A tryptophan on a strand of the target offers its broad ring to an approaching binder. The target is an immunoglobulin V-set domain-containing protein from Percomorphaceae, and the binder is a nanobody of 122 residues.

Target sequence: SSFLCSSVFLFKITSQCSVTLGGSVSIQLMTNASGQQLWCKKKLTSGSINIFSLKKEKVTIQGPYRNRTEFFINNGTLKITKVERNDSGEYTVDVFDPNGILLRTMNVKLDVQGKCLEPSSLPVYSC

Starting nanobody: EVQLQASGGGFVQPGGSLRLSCAASGATSSVFQGGWFRQAPGKEREFVSAIKLDSSGGHYYADSVKGRFTISRDNSKNTVYLQMNSLRAEDTATYYCAWIDRLGEYDLTLYWGQGTQVTVSS

Folding the sequences together gives this model.
Amino acid sequence: SSFLCSSVFLFKITSQCSVTLGGSVSIQLMTNASGQQLWCKKKLTSGSINIFSLKKEKVTIQGPYRNRTEFFINNGTLKITKVERNDSGEYTVDVFDPNGILLRTMNVKLDVQGKCLEPSSLPVYSC
Amino acid sequence: EVQLQASGGGFVQPGGSLRLSCAASGATSSVFQGGWFRQAPGKEREFVSAIKLDSSGGHYYADSVKGRFTISRDNSKNTVYLQMNSLRAEDTATYYCAWIDRLGEYDLTLYWGQGTQVTVSS
Repeated sequence: SSFLCSSVFLFKITSQCSVTLGGSVSIQLMTNASGQQLWCKKKLTSGSINIFSLKKEKVTIQGPYRNRTEFFINNGTLKITKVERNDSGEYTVDVFDPNGILLRTMNVKLDVQGKCLEPSSLPVYSC
Repeated sequence: EVQLQASGGGFVQPGGSLRLSCAASGATSSVFQGGWFRQAPGKEREFVSAIKLDSSGGHYYADSVKGRFTISRDNSKNTVYLQMNSLRAEDTATYYCAWIDRLGEYDLTLYWGQGTQVTVSS
């Protein structure tokens, strides 16, 4: 399944998105990303990892995400497909103008939901 | 740690001017951007203006303040200034300065100053 999430464009923008395990999520970060520089990272328990960057109209997606992630410059949308449980977490997108001025930071909390089983059947799936 | 002291707010009539200052102290060797945000009661904090602190000197203004506000810097004093001209009632807000430090390739830290109140009313 697929969901479209939208964010309000203020300096501190926080959104929550939910998606079913194995599905797809599309997150519109802005109406048009052309001419901007973006750094997208995911917060880990210790440190962070880069998901994608946009610079000089080129999108670079880090290796582990390359097969499941796209960023569409013309409508500012990040799409993650075949979502896994480990995709859950907090993502930070730093937005810069062409001169490298940080304009805003966007936070997206992604919650990957699996199918619930009856609570007494499997310890791995509690919901 | 970077510590910020903002000053220069006050009460002014429409059409008037104010000059805000934001002085930084502490470990400033890796800071690259200083700027100003504002927050009116009941509203979200919004971007006003920013300036690069490196040799490029690039700057940015929100559309609502272009032509009326001028950001500048004095790196020898670790200070960023906001000259606010042709002030309007909608400029009334608490103004916060922010400096941005980059210690790692993708690790940015924002330091915030205490707010300074700007009130524009006839």

Numbering runs sequentially along each chain and follows no antibody scheme. All structures and binding changes here are computed, and none has been checked by experiment.

The tryptophan is the target's Trp39. At the start, the binder's CDR3 loop meets it through Tyr106 and Leu108, while binder Gln33, Lys52 and Tyr60 gather around target Ile101 in a largely hydrophobic loop. Every edit is in the binder, and each variant is made from, and compared with, the current lead.

Suppose A50M were present: would predicted binding be poorer? Yes, poorer. Binder Ala50, in CDR2, only grazes target Ile101, and with methionine there the complex cannot be modelled reliably. The longer side chain may simply lack room. The starting design remains the lead.

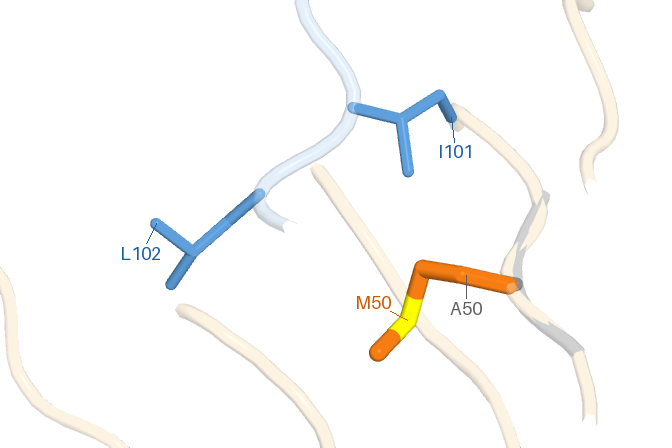
A50M near target Ile101 and Leu102, with the variant laid onto the earlier pose; in close-ups the old side chain is gray, the new one orange and the target blue. Here and below, any dashes link polar atoms that lie close in one sampled model; the text goes by what most predictions agree on, which may be fewer bonds.

Is D107E favourable or unfavourable for predicted binding? Neither; it looks neutral and is not kept. Binder Asp107, in CDR3, brushes target Lys41 and Ser48, and glutamate brushes Lys41 and Gly47. The charge is unchanged, and neither acid engages the target closely in this pose.

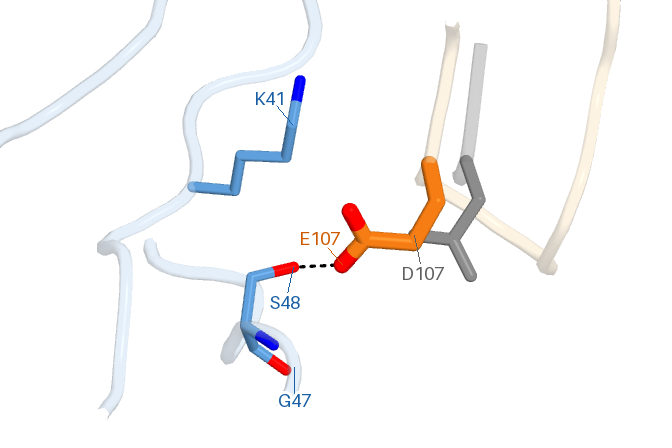
D107E with target Lys41, Gly47 and Ser48.

Had Y106D+L108I been made, would the binder be expected to hold on more firmly? Yes, more firmly, and this becomes the current lead. Binder Asp106 still lies against target Trp39, giving up the tyrosine's contact with Asn50 but forming a salt bridge with Lys55. Binder Ile108 keeps target Trp39 and Phe96, leaves Asp94 and Leu102, and takes over the backbone hydrogen bond to Lys41. The whole pose shifts, moving binder Phe37 from target Phe11 to Leu102 and Leu103, so neither edit can be credited alone.

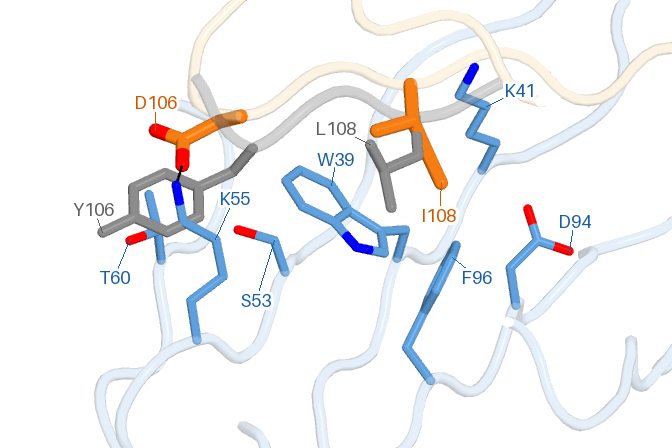
Y106D+L108I with target Trp39, Lys41, Lys55 and Phe96, the old binder laid onto the new pose.

Suppose E105I were present: would the modelled binder be a poorer one? Yes, much poorer, so the lead stands. Binder Glu105, in CDR3, forms a salt bridge with target Lys55. Isoleucine cannot pair with that charge, and no dependable pose emerges. The lost pairing may matter, as may placing a branched, greasy side chain in a polar spot.

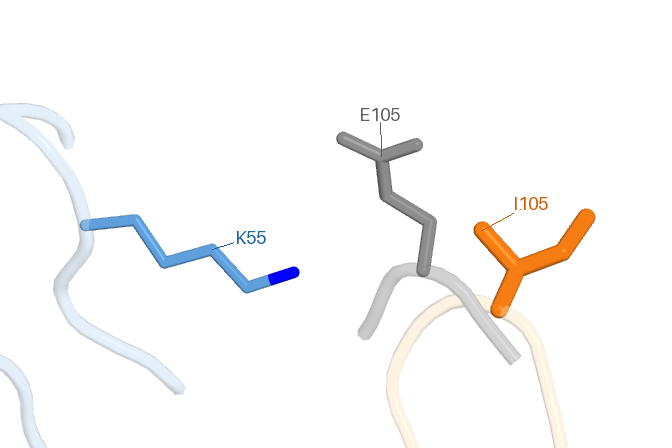
E105I with target Lys55.

Is D106I+D107F favourable or unfavourable in the prediction? Strongly unfavourable, and it is dropped. In the current lead, binder Asp106 pairs with target Lys55 and binder Asp107 with target Lys41. Hydrophobic replacements can sustain neither pairing, and the binder's placement becomes uncertain. Removing neighbouring acids that face lysines is a plausible cause, though their shares cannot be separated.

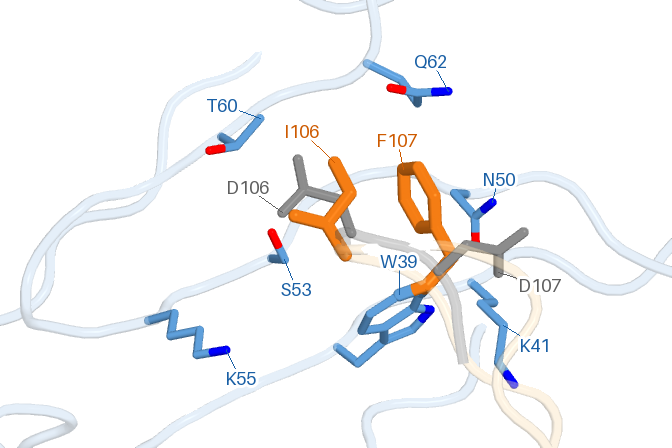
D106I+D107F with target Trp39, Lys41, Asn50 and Lys55.

Had F32Y+T109V+L110A been made, would the predicted grip be firmer? No, less firm, so none is kept. In CDR1, binder Tyr32 gains a hydrogen bond to the backbone of target Gly100, while binder Gln33 loses its own. Binder position 109 only skims target Lys41 either way. Binder Leu110 rests against target Asp94 and Leu102, which alanine hardly reaches. That lost packing is a likely cost, although binder Trp112 picks up contact with Leu102.

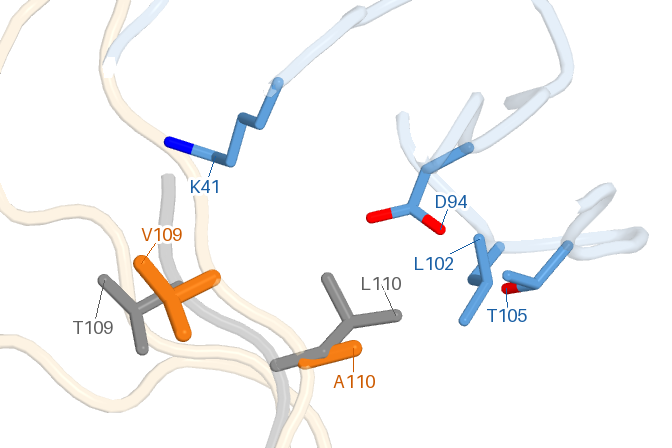
T109V and L110A with target Lys41, Asp94, Leu102 and Thr105.

Suppose D106L were present: would binding be predicted to suffer? Yes, and the lead is unchanged. Binder Asp106 touches target Trp39 and pairs with Lys55, whereas leucine lies against target Lys41, Lys43 and Ser48. The pose shifts, and binder Phe37 returns to target Phe11. Hydrophobicity alone seems insufficient at position 106, perhaps because leucine has no polar group to offer the residues around Trp39.

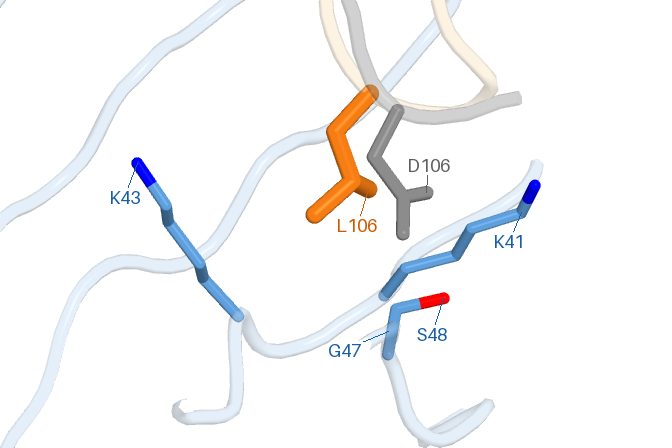
D106L with target Lys41, Lys43 and Ser48, the old binder laid onto the new pose.

Is D107E, on the current lead this time, favourable or unfavourable for modelled binding? Unfavourable, and again it is not kept. Binder Asp107 now has a salt bridge with target Lys41 to lose. Glutamate merely brushes target Asn50, and the bridge from binder Glu105 to target Lys55 also disappears. An extra methylene seems harmless in a loose contact but costly once the acid is well placed.

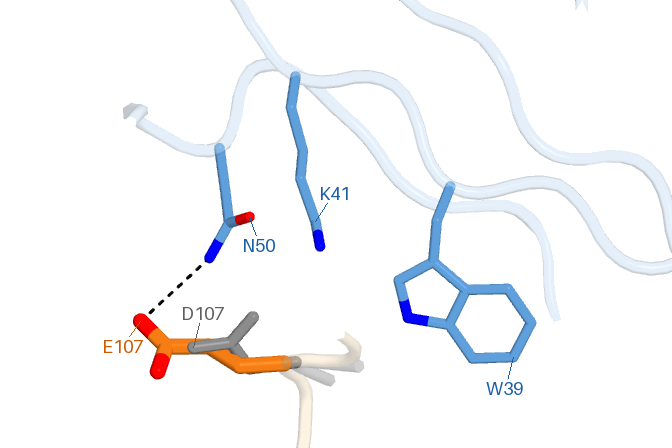
D107E with target Trp39, Lys41 and Asn50.

Had E105Q+I108L+T109I been made, would the binder be expected to hold more tightly? No, far less tightly, so the lead stays. Glutamine removes the charge that binder Glu105 presents to target Lys55, leucine reshapes the side chain against target Trp39 and Phe96, and position 109 has only a glancing contact with Lys41 to alter. The variant has no trustworthy pose. The result echoes E105I, but cannot be assigned to one edit.

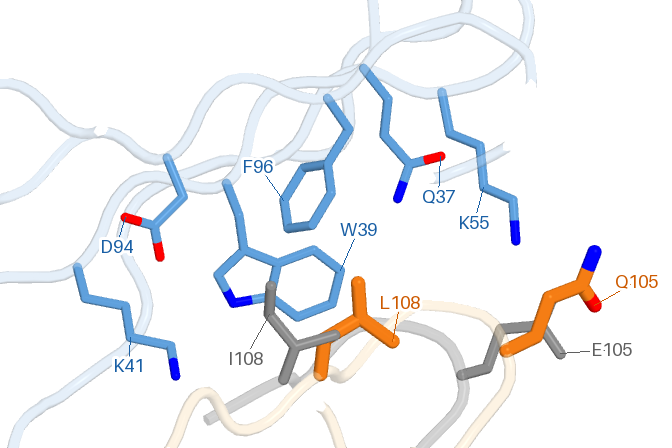
E105Q and I108L with target Trp39, Lys41, Lys55 and Phe96.

Suppose K52Q+D107T were present: would predicted binding be weaker? Yes, far weaker, and both are discarded. Binder Lys52, in CDR2, hydrogen-bonds to the backbone of target Asn99 and lies along Ile101, while binder Asp107 pairs with target Lys41. The replacements are shorter or uncharged at these separate anchor points, and the model finds no convincing arrangement. Either edit could be responsible.

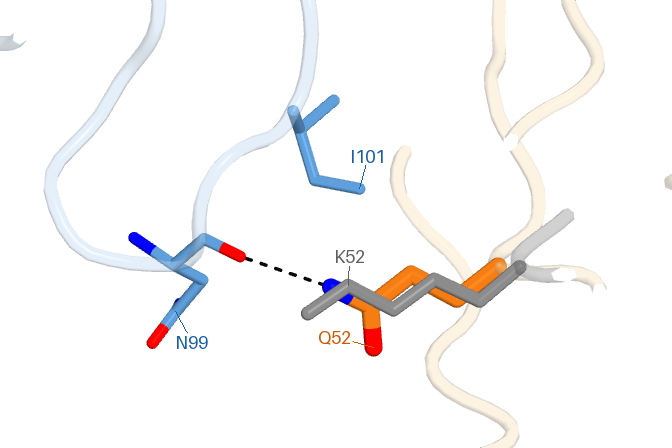
K52Q with target Asn99 and Ile101.

Is L103R+L110Q favourable or unfavourable for computed binding? Favourable, and it becomes the current lead. Binder position 103 makes no lasting contact as leucine or arginine. Binder Gln110 keeps the leucine's contact with target Leu102 and adds hydrogen bonds to target Asp94 and Thr105. Nearby, binder Gln33 trades its hydrogen bond to target Gly100 for contact with Leu102. Glutamine plausibly suits this border between greasy and polar surface, though an indirect effect of the arginine is possible.

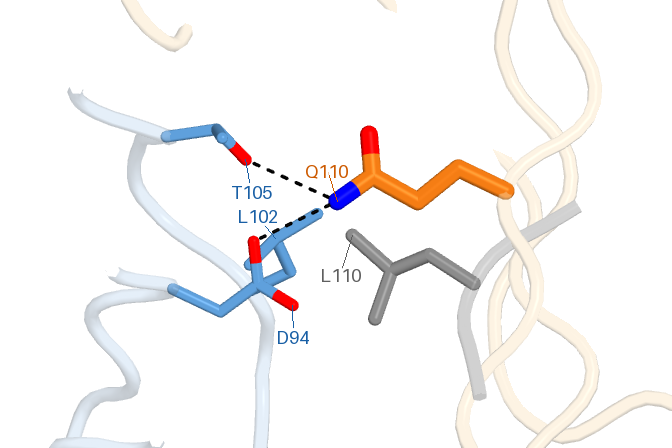
L110Q with target Asp94, Leu102 and Thr105.

Had F32Y+I108G been made, would the modelled hold be firmer? No, less firm, so the lead stands. Binder Phe32 sits against target Gly100, but tyrosine only grazes Asn99 and Gly100. Glycine removes the side chain with which binder Ile108 covers target Trp39 and Phe96. Uncovering those rings and loosening CDR3 probably hurts, although F32Y may contribute.

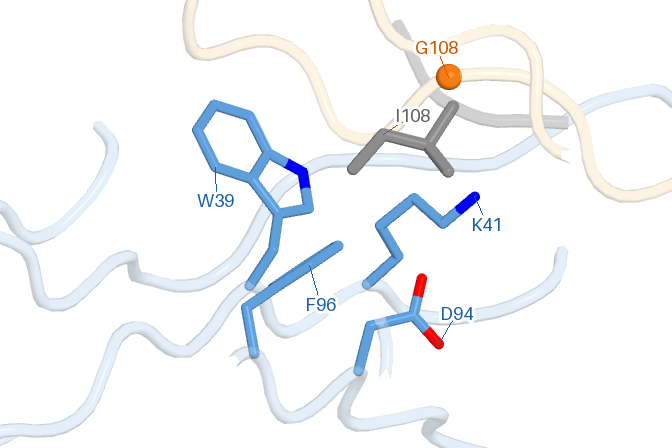
I108G with target Trp39, Lys41, Asp94 and Phe96.

Suppose K52Y+D106Y were present: would the prediction be for poorer binding? Yes, much poorer, and the pair is not kept. Binder Tyr52 retains the lysine's contacts with target Asn99 and Ile101. Binder Asp106 by now touches target Trp39 and hydrogen-bonds to Asn50 and, through its backbone, Lys41; tyrosine keeps all these partners, though it leans on Asn50 without the hydrogen bond. The salt bridge from binder Glu105 to target Lys55 goes, but the contacts hardly explain so large a drop.

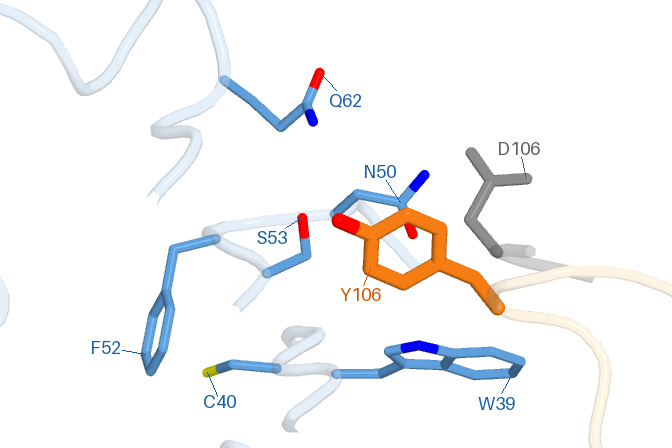
D106Y with target Trp39, Asn50, Ser53 and Gln62.

Is D106Y alone favourable or unfavourable for predicted binding? Favourable, and it becomes the current lead. Binder Tyr106 spreads over target Trp39, Asn50 and Ser53, keeps the backbone hydrogen bond to Lys41, and hydrogen-bonds to Ser53 and Gln62. A broad ring with a polar tip appears to fit this mixed surface. Binder Glu105 loses its salt bridge here too, so that bridge is dispensable in this setting, and the previous variant's drop points to K52Y.

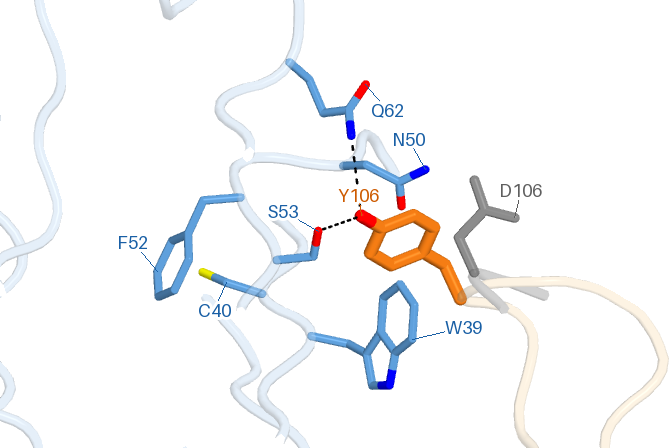
D106Y on its own, with target Trp39, Asn50, Ser53 and Gln62.

Had D101K been made, would the binder be expected to hold on more firmly? No, about as firmly as before, so it is not adopted. Binder position 101, in CDR3, stays clear of the target with either charge, which may explain the indifference. Binder Glu105 loses a contact with target Trp39 at no evident cost.

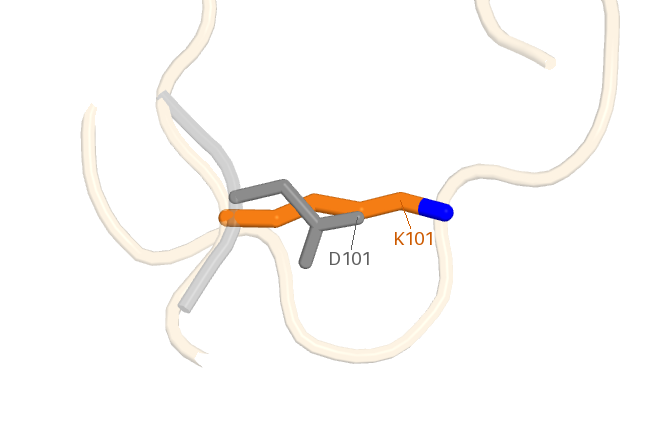
D101K, with no target residue close enough to be drawn.

Suppose K52V+I100Y+I108V were present: would modelled binding be poorer? Yes, far poorer, and the lead is unchanged. Valine cannot supply the side-chain hydrogen bond from binder Lys52 to target Asn99. Tyrosine adds bulk where binder Ile100 meets target Leu102, and valine trims binder Ile108, which now rests on target Asp94 and Phe96. No reliable complex results, and any of these changes might be the cause.

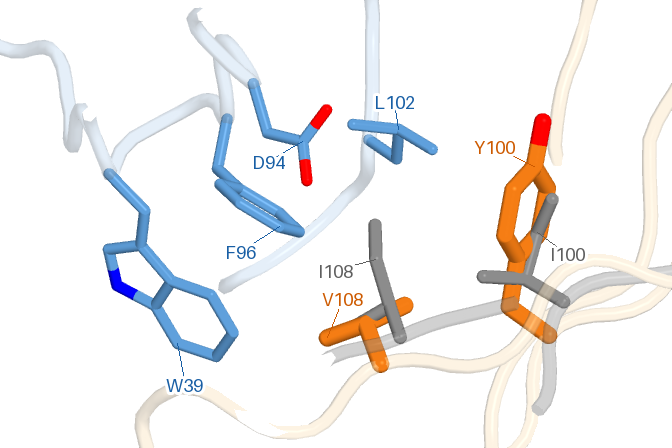
I100Y and I108V with target Trp39, Asp94, Phe96 and Leu102.

Is S30G+S56G+D101K favourable or unfavourable in the prediction? Favourable, and it becomes the current lead. None of these binder positions, in CDR1, CDR2 and CDR3 respectively, touches the target consistently before or after. Elsewhere, binder Asp107 regains its salt bridge with target Lys41, while binder Tyr106 loses its hydrogen bond to target Gln62. Since D101K alone looked neutral, the glycines or the combination may help the loops settle, but direct contacts offer no explanation.

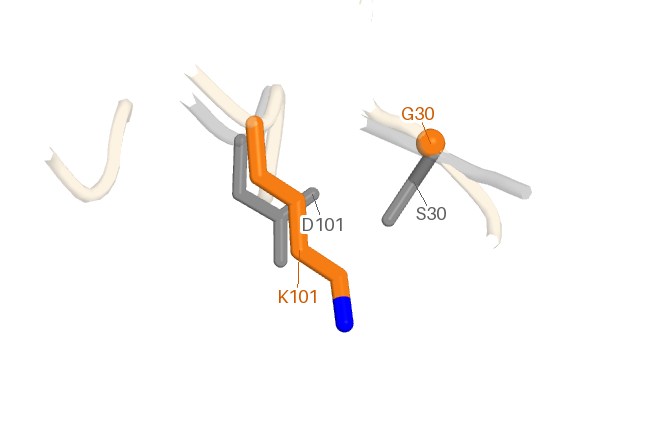
S30G and D101K, with no target residue close enough to be drawn.

Had I100P been made, would the predicted hold be firmer? No, far less firm, and it is not kept. Binder Ile100 lies against target Leu102, and with proline the binder has no well-defined placement. Proline shortens the side chain, restricts the backbone and removes an amide hydrogen, so it may distort the base of CDR3.

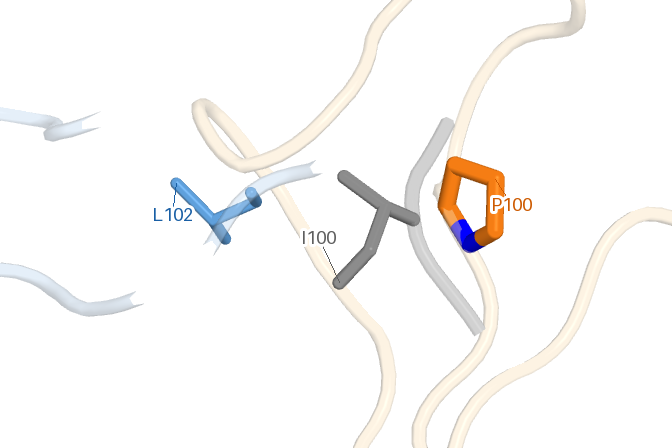
I100P near target Leu102, with the variant laid onto the earlier pose.

The best design overall is the lead produced by S30G+S56G+D101K. Relative to the start it carries S30G+S56G+D101K+L103R+L108I+L110Q, with position 106 back at tyrosine. It is predicted to bind far better than the starting nanobody, with moderate confidence in the modelled interface.

Final nanobody: EVQLQASGGGFVQPGGSLRLSCAASGATSGVFQGGWFRQAPGKEREFVSAIKLDSGGGHYYADSVKGRFTISRDNSKNTVYLQMNSLRAEDTATYYCAWIKRRGEYDITQYWGQGTQVTVSS

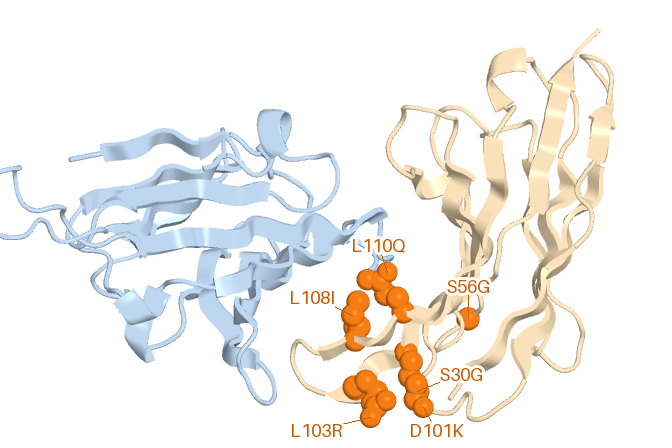
The final complex, with the target pale blue, the binder pale orange and side chains that differ from the start as orange spheres.

The predictions favour a binder that covers two patches. On the target's strands, they favour tyrosine at binder position 106 across Trp39, Asn50 and Ser53, a short acid at 107 for Lys41, and a substantial aliphatic side chain such as isoleucine at 108 against Trp39, Asp94 and Leu102. Glutamine at 110 suits the boundary between target Leu102 and Thr105.

Along the target's stretch from Asn99 to Leu103, they favour keeping binder Gln33 for its hydrogen bond to the backbone of Leu102, a small alanine at 50, lysine at 52 and isoleucine at 100. The binder's framework aromatics Phe37, Phe47 and Tyr60 complete that cover, though they were never varied.

The predictions discourage methionine at binder position 50, leucine at 106, proline at 100, and replacing Lys52, Glu105 or Asp107, even though Glu105's salt bridge does not persist. Variants that shrink 108 or 110 also fare worse, always alongside other edits. Above all, they favour matching a side chain to the current pose, since the same edit can look neutral in one lead and harmful in another.